# Recognition of a Vibrio acyltransferase by a minibinder

The target was a putative acyl-CoA N-acyltransferase from Vibrio, possibly a single domain of the protein. Its site combined a short helical stretch, the flanking loops and a nearby strand. The binder was a 73-residue miniprotein that faced it with a β-sheet and a helix.

Target sequence: MRWKVCSFEQITNIELYQLLKLRVDIFIVEQNAPYSDLDGKDHAEGVLHVLGIEGDEVVAYARLLPEGLGYPVEVLPFLDGSEKETAIGRVVVKASHRGTGVGHELMRVSLNAMKEHGFSTPVFISAQSYLTDYYQQHGFTVFTPAYSEDGCDMRGMRSESLVV

Starting binder: EIEIKRSYEKAYVSEGKLYIILMYLIEVDGKFYLAAIYYEIDLESGKITIEDTYFKEVKDEKYIERIKSLMSQ

All structures were computed, and all binding outcomes were predictions rather than measurements. Each mutant was made from, and compared with, the best design so far. Mutations always refer to the binder.

## Tyr8Gln

Tyr8Gln was predicted to bind about as tightly as the starting design and was not retained. On the first strand, tyrosine had packed against target Val73 and Glu74 and hydrogen-bonded to the latter. Glutamine kept only the Val73 contact, but binder Lys10 and Met23 now lay against Glu74, perhaps compensating.

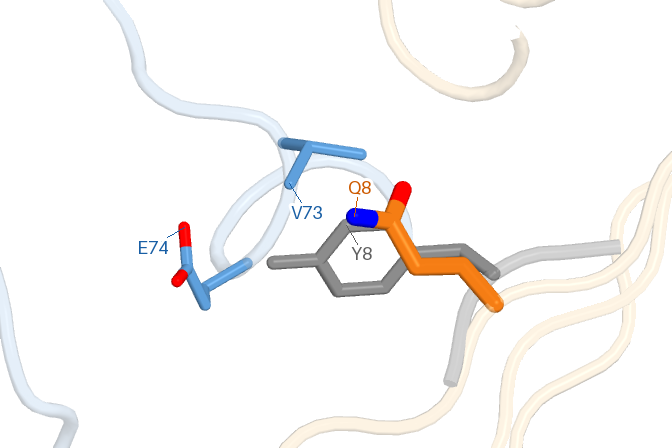
Tyr8Gln beside target Val73 and Glu74, with the old side chain gray, the new one orange and target residues blue. Throughout, dashed lines are the polar contacts of just the one model drawn; the description keeps to bonds found in a majority of the models.

## Leu70Met

Leu70Met bound better in the prediction and became the best design so far. From the binder's helix, leucine had touched target Val73 and Leu76, whereas methionine also reached Tyr71 and Pro72. Its longer, flexible chain apparently covered more of this nonpolar patch, outweighing a lost hydrogen bond from binder Arg66 to the target Gly68 backbone.

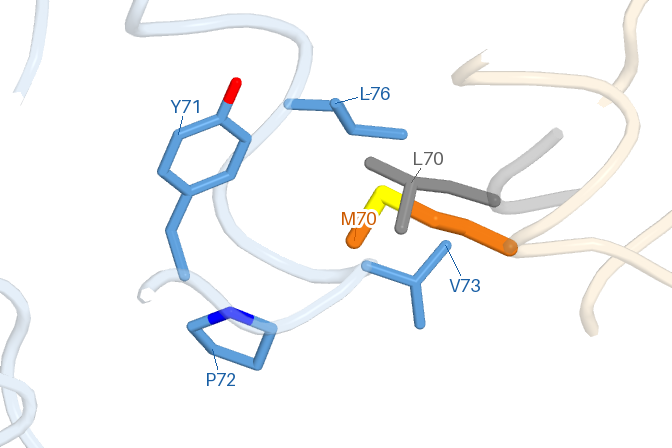
Leu70Met with target Tyr71, Pro72, Val73 and Leu76.

## Leu34Ile/Tyr63Val

The computed effect of Leu34Ile/Tyr63Val was unfavorable, and the pair was dropped. Leu34, on the third strand, had rested on target Pro77, while helical Tyr63 had contacted Leu76, Gly81 and Glu83. The mutant could not be placed reliably on the target. Valine's short reach and poor fit to helices offered one possible reason, though either mutation could have contributed.

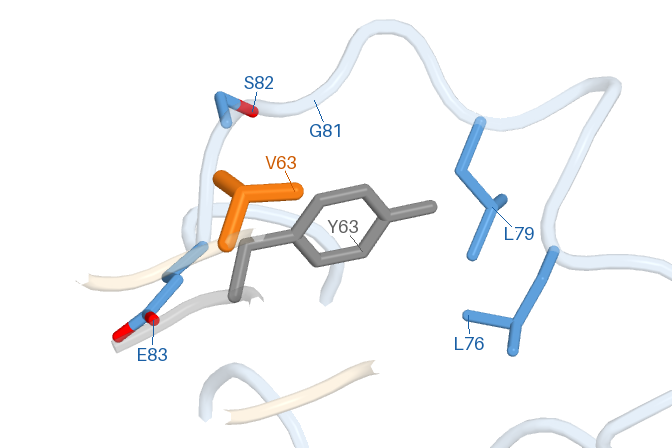
Tyr63Val with target Leu76, Leu79, Gly81, Ser82 and Glu83.

## Tyr38Phe/Asp52Thr

With Tyr38Phe/Asp52Thr, the complex was expected to be more stable, and both mutations were carried forward. On the third strand, phenylalanine gave up tyrosine's hydrogen bond to the target Glu74 backbone but packed against Glu74, Phe78 and Pro145. On the fourth, threonine kept aspartate's contact with Phe78 and added Pro145. Removing a hydroxyl and a charge plausibly suited these nonpolar rings, although the individual contributions were not separated.

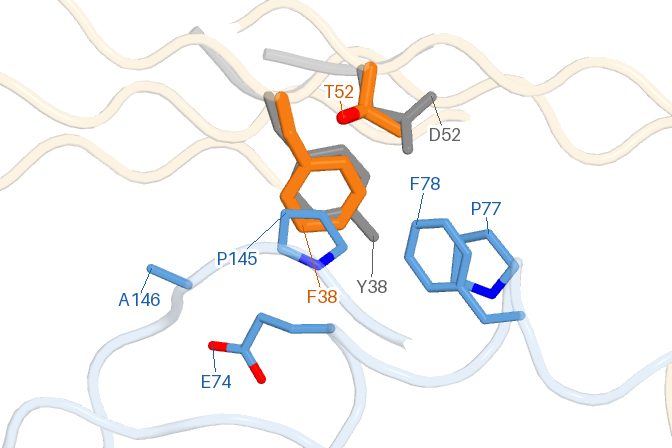
Tyr38Phe/Asp52Thr with target Glu74, Pro77, Phe78, Pro145 and Ala146.

## Tyr12Leu/Arg66Gln

Predicted binding of Tyr12Leu/Arg66Gln was judged far worse, and the mutant was discarded. Tyr12, on the first strand, had packed on target Tyr147 and Ser148 and hydrogen-bonded to their backbone. Leucine touched Ser148 and Gly151 but could not form those bonds, and binder Lys10 also lost its bond to Ser148. In the helix, Gln66 bonded to target Gly68 and Tyr71 but left Glu83. A loosened hold on the target's strand was a plausible, unproven cause.

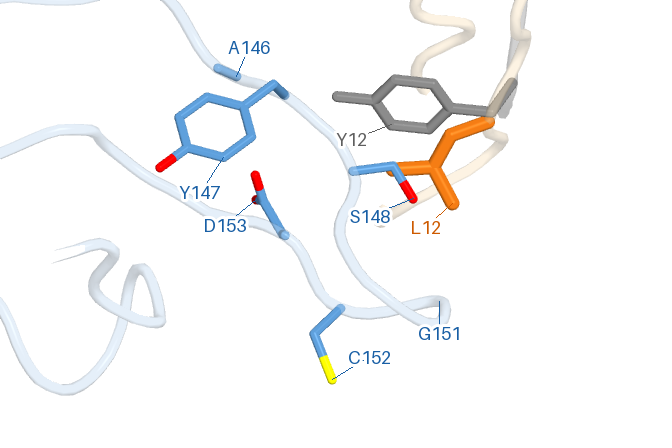
Tyr12Leu with target Ala146, Tyr147, Ser148, Gly151, Cys152 and Asp153.

## Leu34Asn/Arg66Lys

Leu34Asn/Arg66Lys was predicted to bind far less tightly and was set aside. Leu34 had covered target Leu76 and Pro77, and Arg66 had spanned Gly68 and Glu83. No dependable bound arrangement emerged. Asparagine would have put a polar amide against a hydrophobic surface, while lysine kept arginine's charge but lacked its broad hydrogen-bonding group.

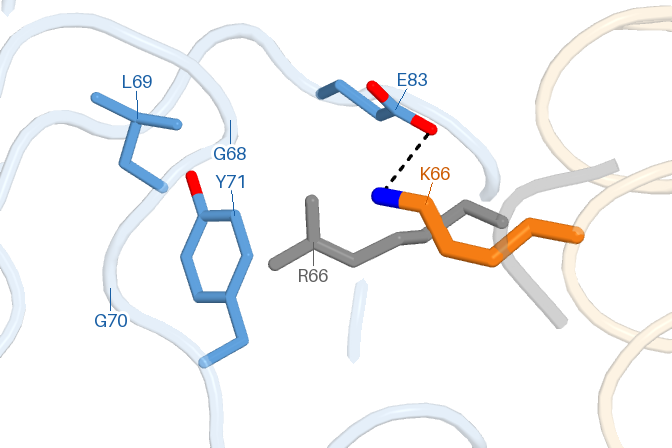
Arg66Lys with target Gly68, Leu69, Gly70, Tyr71 and Glu83.

## Lys10Arg/Lys62Glu

Lys10Arg/Lys62Glu bound about the same in the model and was not adopted. Lys10, on the first strand, had hydrogen-bonded to the target Ser148 backbone, and helical Lys62 had only grazed Glu83. Neither replacement held a persistent contact. New contacts from binder Tyr12 and Ser14 to target Asp153 may have offset the losses.

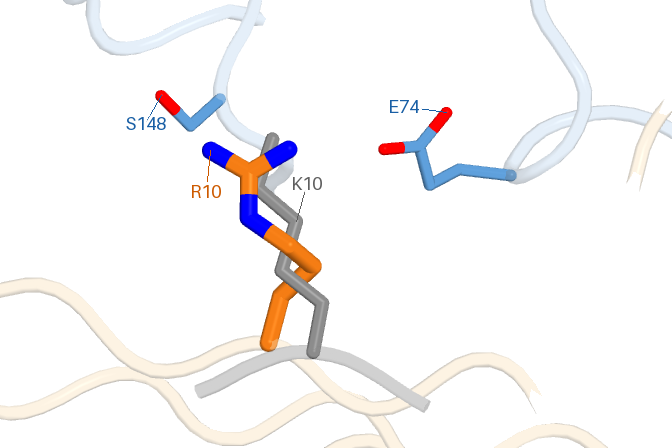
Lys10Arg with target Glu74 and Ser148.

## Tyr19Phe/Tyr63Phe

The predicted effect of Tyr19Phe/Tyr63Phe was favorable, making this mutant the best design so far. On the second strand, position 19 went from packing on target Ala146 to brushing it. Phe63 lost the hydrogen bond to the target Leu76 backbone but added Leu79 and Ser82 to its contacts with Leu76, Gly81 and Glu83. The ring may have settled more fully into this loop without its hydroxyl, though neither mutation was tested alone.

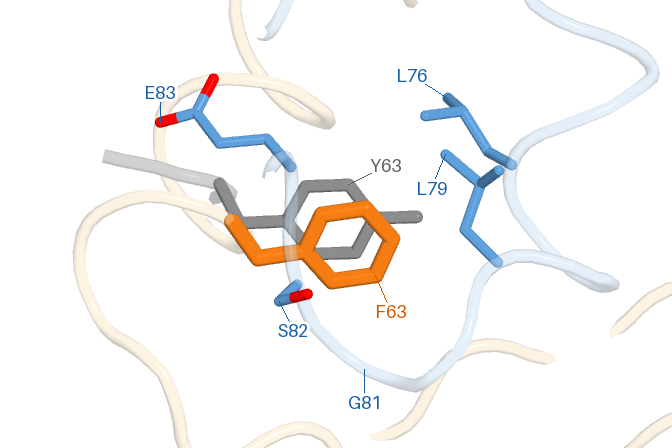
Tyr63Phe with target Leu76, Leu79, Gly81, Ser82 and Glu83.

## Phe38Tyr/Phe63Tyr

With Phe38Tyr/Phe63Tyr, the modeled complex became far less stable, so the phenylalanines stayed. The restored hydroxyls again bonded to the target backbone at Glu74 and Leu76. However, Tyr38 no longer packed on Glu74, and Tyr63 lost Leu79, Ser82 and Glu83. A buried hydroxyl must shed water and find room, and for this pair the hydrogen bonds apparently did not repay those costs.

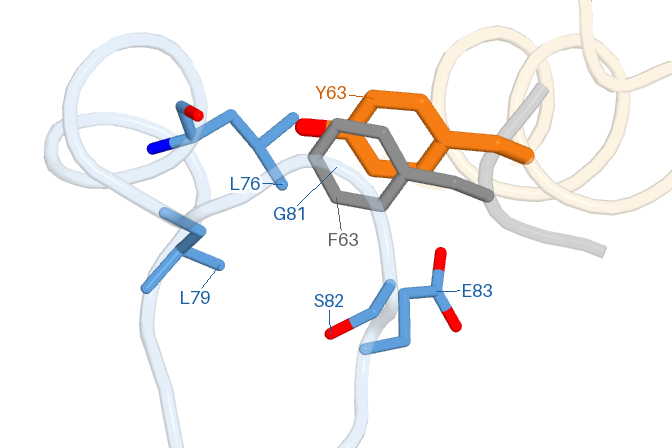
Phe63Tyr with target Leu76, Leu79, Gly81, Ser82 and Glu83.

## Arg66Tyr

Predicted binding of Arg66Tyr was judged roughly equivalent, and arginine was kept. Tyrosine preserved the hydrogen bond to the target Gly68 backbone and traded the Glu83 salt bridge for packing on Gly68, Tyr71, Leu76 and Glu83. Positive charge therefore seemed dispensable here when a large side chain supplied other contacts.

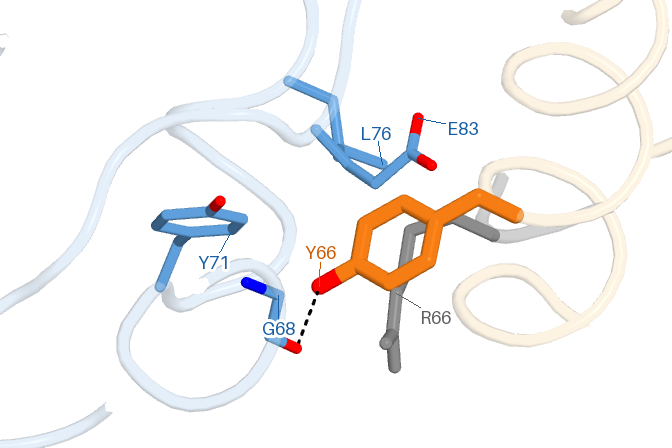
Arg66Tyr with target Gly68, Tyr71, Leu76 and Glu83.

## Lys62Arg/Phe63Met

Lys62Arg/Phe63Met was predicted to bind much less tightly and was rejected. Arginine, like lysine, merely skimmed target Glu83. Methionine kept only Glu83 among phenylalanine's partners, and binder Lys10 lost its salt bridge to target Glu74. The lost packing suggested that a flexible chain could not replace the flat ring, although Arg62 was not ruled out as a cause.

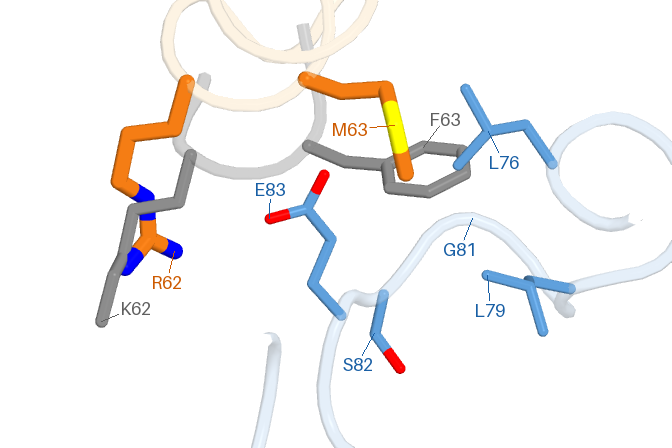
Lys62Arg/Phe63Met with target Leu76, Leu79, Gly81, Ser82 and Glu83.

## Glu15Asn/Asp60Asn

Glu15Asn/Asp60Asn bound better in the prediction, and both loop mutations were retained. Position 15 made no lasting target contact before or after. Asp60 had only approached target Gly81, whereas asparagine hydrogen-bonded to its backbone, and binder Arg66 gained a bond to target Tyr71. Unlike aspartate, an amide can donate a hydrogen bond, and removing negative charge near the target's acidic loop may also have helped.

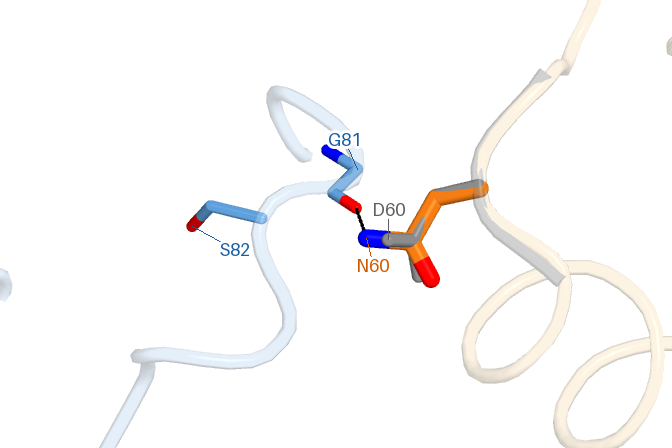
Asp60Asn with target Gly81 and Ser82.

## Tyr54Ala

The computed effect of Tyr54Ala was favorable, and it became the best design so far. On the fourth strand, tyrosine had packed on target Pro77 and bonded to its backbone, while alanine made only glancing contact with Pro77 and Phe78. Binder Lys56, however, gained a hydrogen bond to the target Leu79 backbone. Removing the large ring may have given the lysine access.

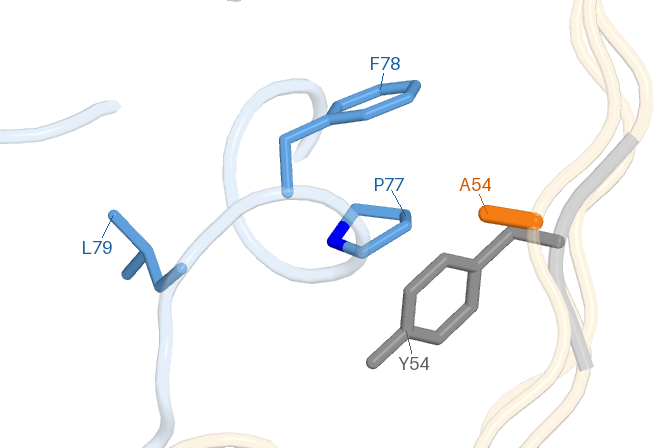
Tyr54Ala with target Pro77, Phe78 and Leu79.

## Lys10Arg/Ala54Ile

With Lys10Arg/Ala54Ile, the complex was expected to be about as stable as before, and neither mutation was kept. Arginine lost lysine's salt bridge to target Glu74 and its bond to Ser148, while isoleucine packed on Pro77 and Phe78. The changes may have canceled out, or both may have mattered little.

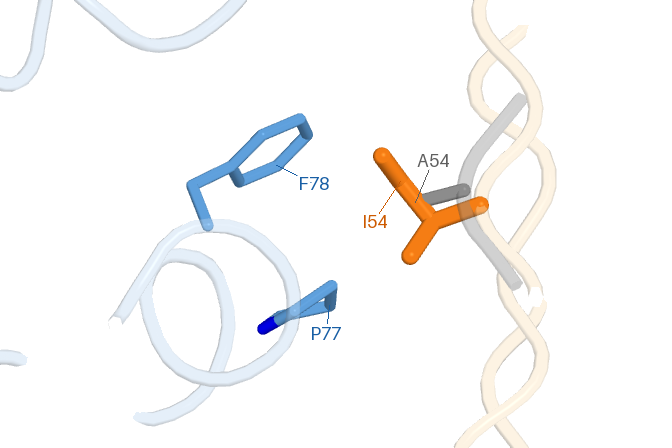
Ala54Ile with target Pro77 and Phe78.

## Phe38Leu/Met71Arg

Predicted binding of Phe38Leu/Met71Arg was judged far worse, and the pair was abandoned. Phe38 had lain against target Glu74, Phe78 and Pro145, and helical Met71 against Leu76. Modeling gave no trustworthy complex, so the cause remained uncertain. Leucine offered less surface than the ring, and arginine would have brought charge to a nonpolar contact.

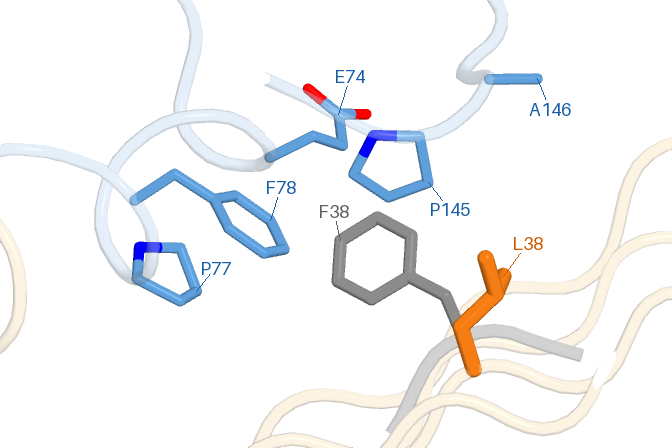
Phe38Leu, overlaid on the earlier design's pose, with target Glu74, Pro77, Phe78, Pro145 and Ala146.

## Phe63Trp/Met71Phe

Phe63Trp/Met71Phe was predicted to bind far less tightly and was not retained. Tryptophan kept target Leu76, Leu79 and Gly81 but lost Glu83, and Phe71 touched Val73 instead of Leu76. Binder Arg66 and Met70 also lost packing, suggesting that the bulkier pair had disturbed the seating of the helix.

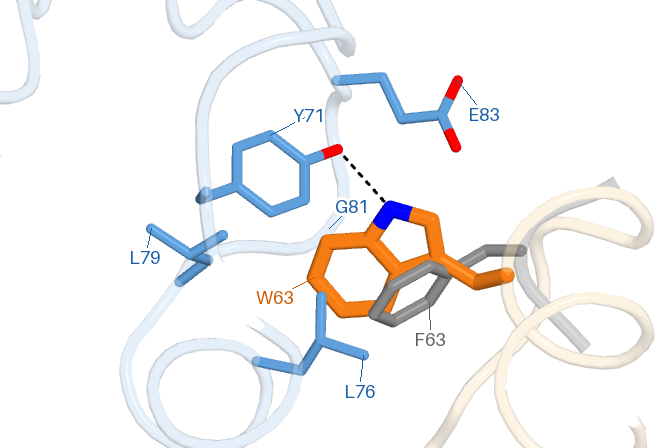
Phe63Trp, with the previous binder overlaid on the new pose, beside target Tyr71, Leu76, Leu79, Gly81 and Glu83.

## The resulting design

The best design overall carried Glu15Asn/Tyr19Phe/Tyr38Phe/Asp52Thr/Tyr54Ala/Asp60Asn/Tyr63Phe/Leu70Met. It was predicted to bind far better than the starting design, with a confidently modeled interface.

Final binder: EIEIKRSYEKAYVSNGKLFIILMYLIEVDGKFYLAAIFYEIDLESGKITIETTAFKEVKNEKFIERIKSMMSQ

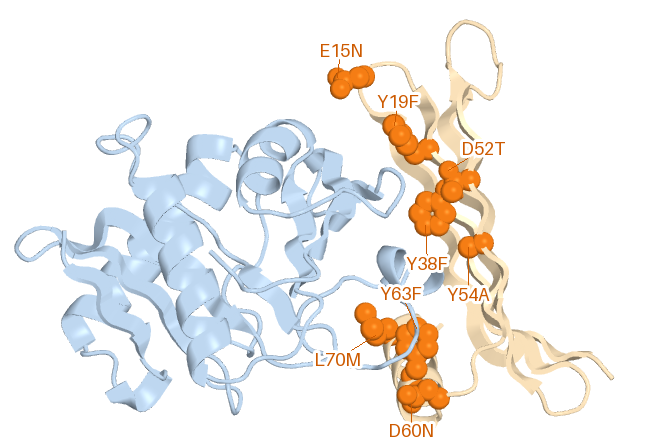
The final complex, with the target pale blue, the binder pale orange and the mutated side chains as orange spheres.

## What the target favored

The predictions favored a hydrophobic center: binder Phe38 and Thr52 against target Phe78 and Pro145, Leu34 over Leu76 and Pro77, Phe63 along the stretch from Leu76 to Glu83, and methionines at positions 70 and 71 by the target's short helix. Around it, they favored hydrogen bonds to the target backbone from binder Tyr12, Lys56, Asn60 and either arginine or tyrosine at position 66. Position 54 did better with alanine than tyrosine, while positions 8 and 10 appeared tolerant.

The predictions argued against restoring both hydroxyls at positions 38 and 63, and against any other tested replacement for those phenylalanines. Mutants that replaced Tyr12, Leu34 or Met71 also fared poorly. These warnings all came from paired mutations, so they applied more firmly to the combinations than to any single residue.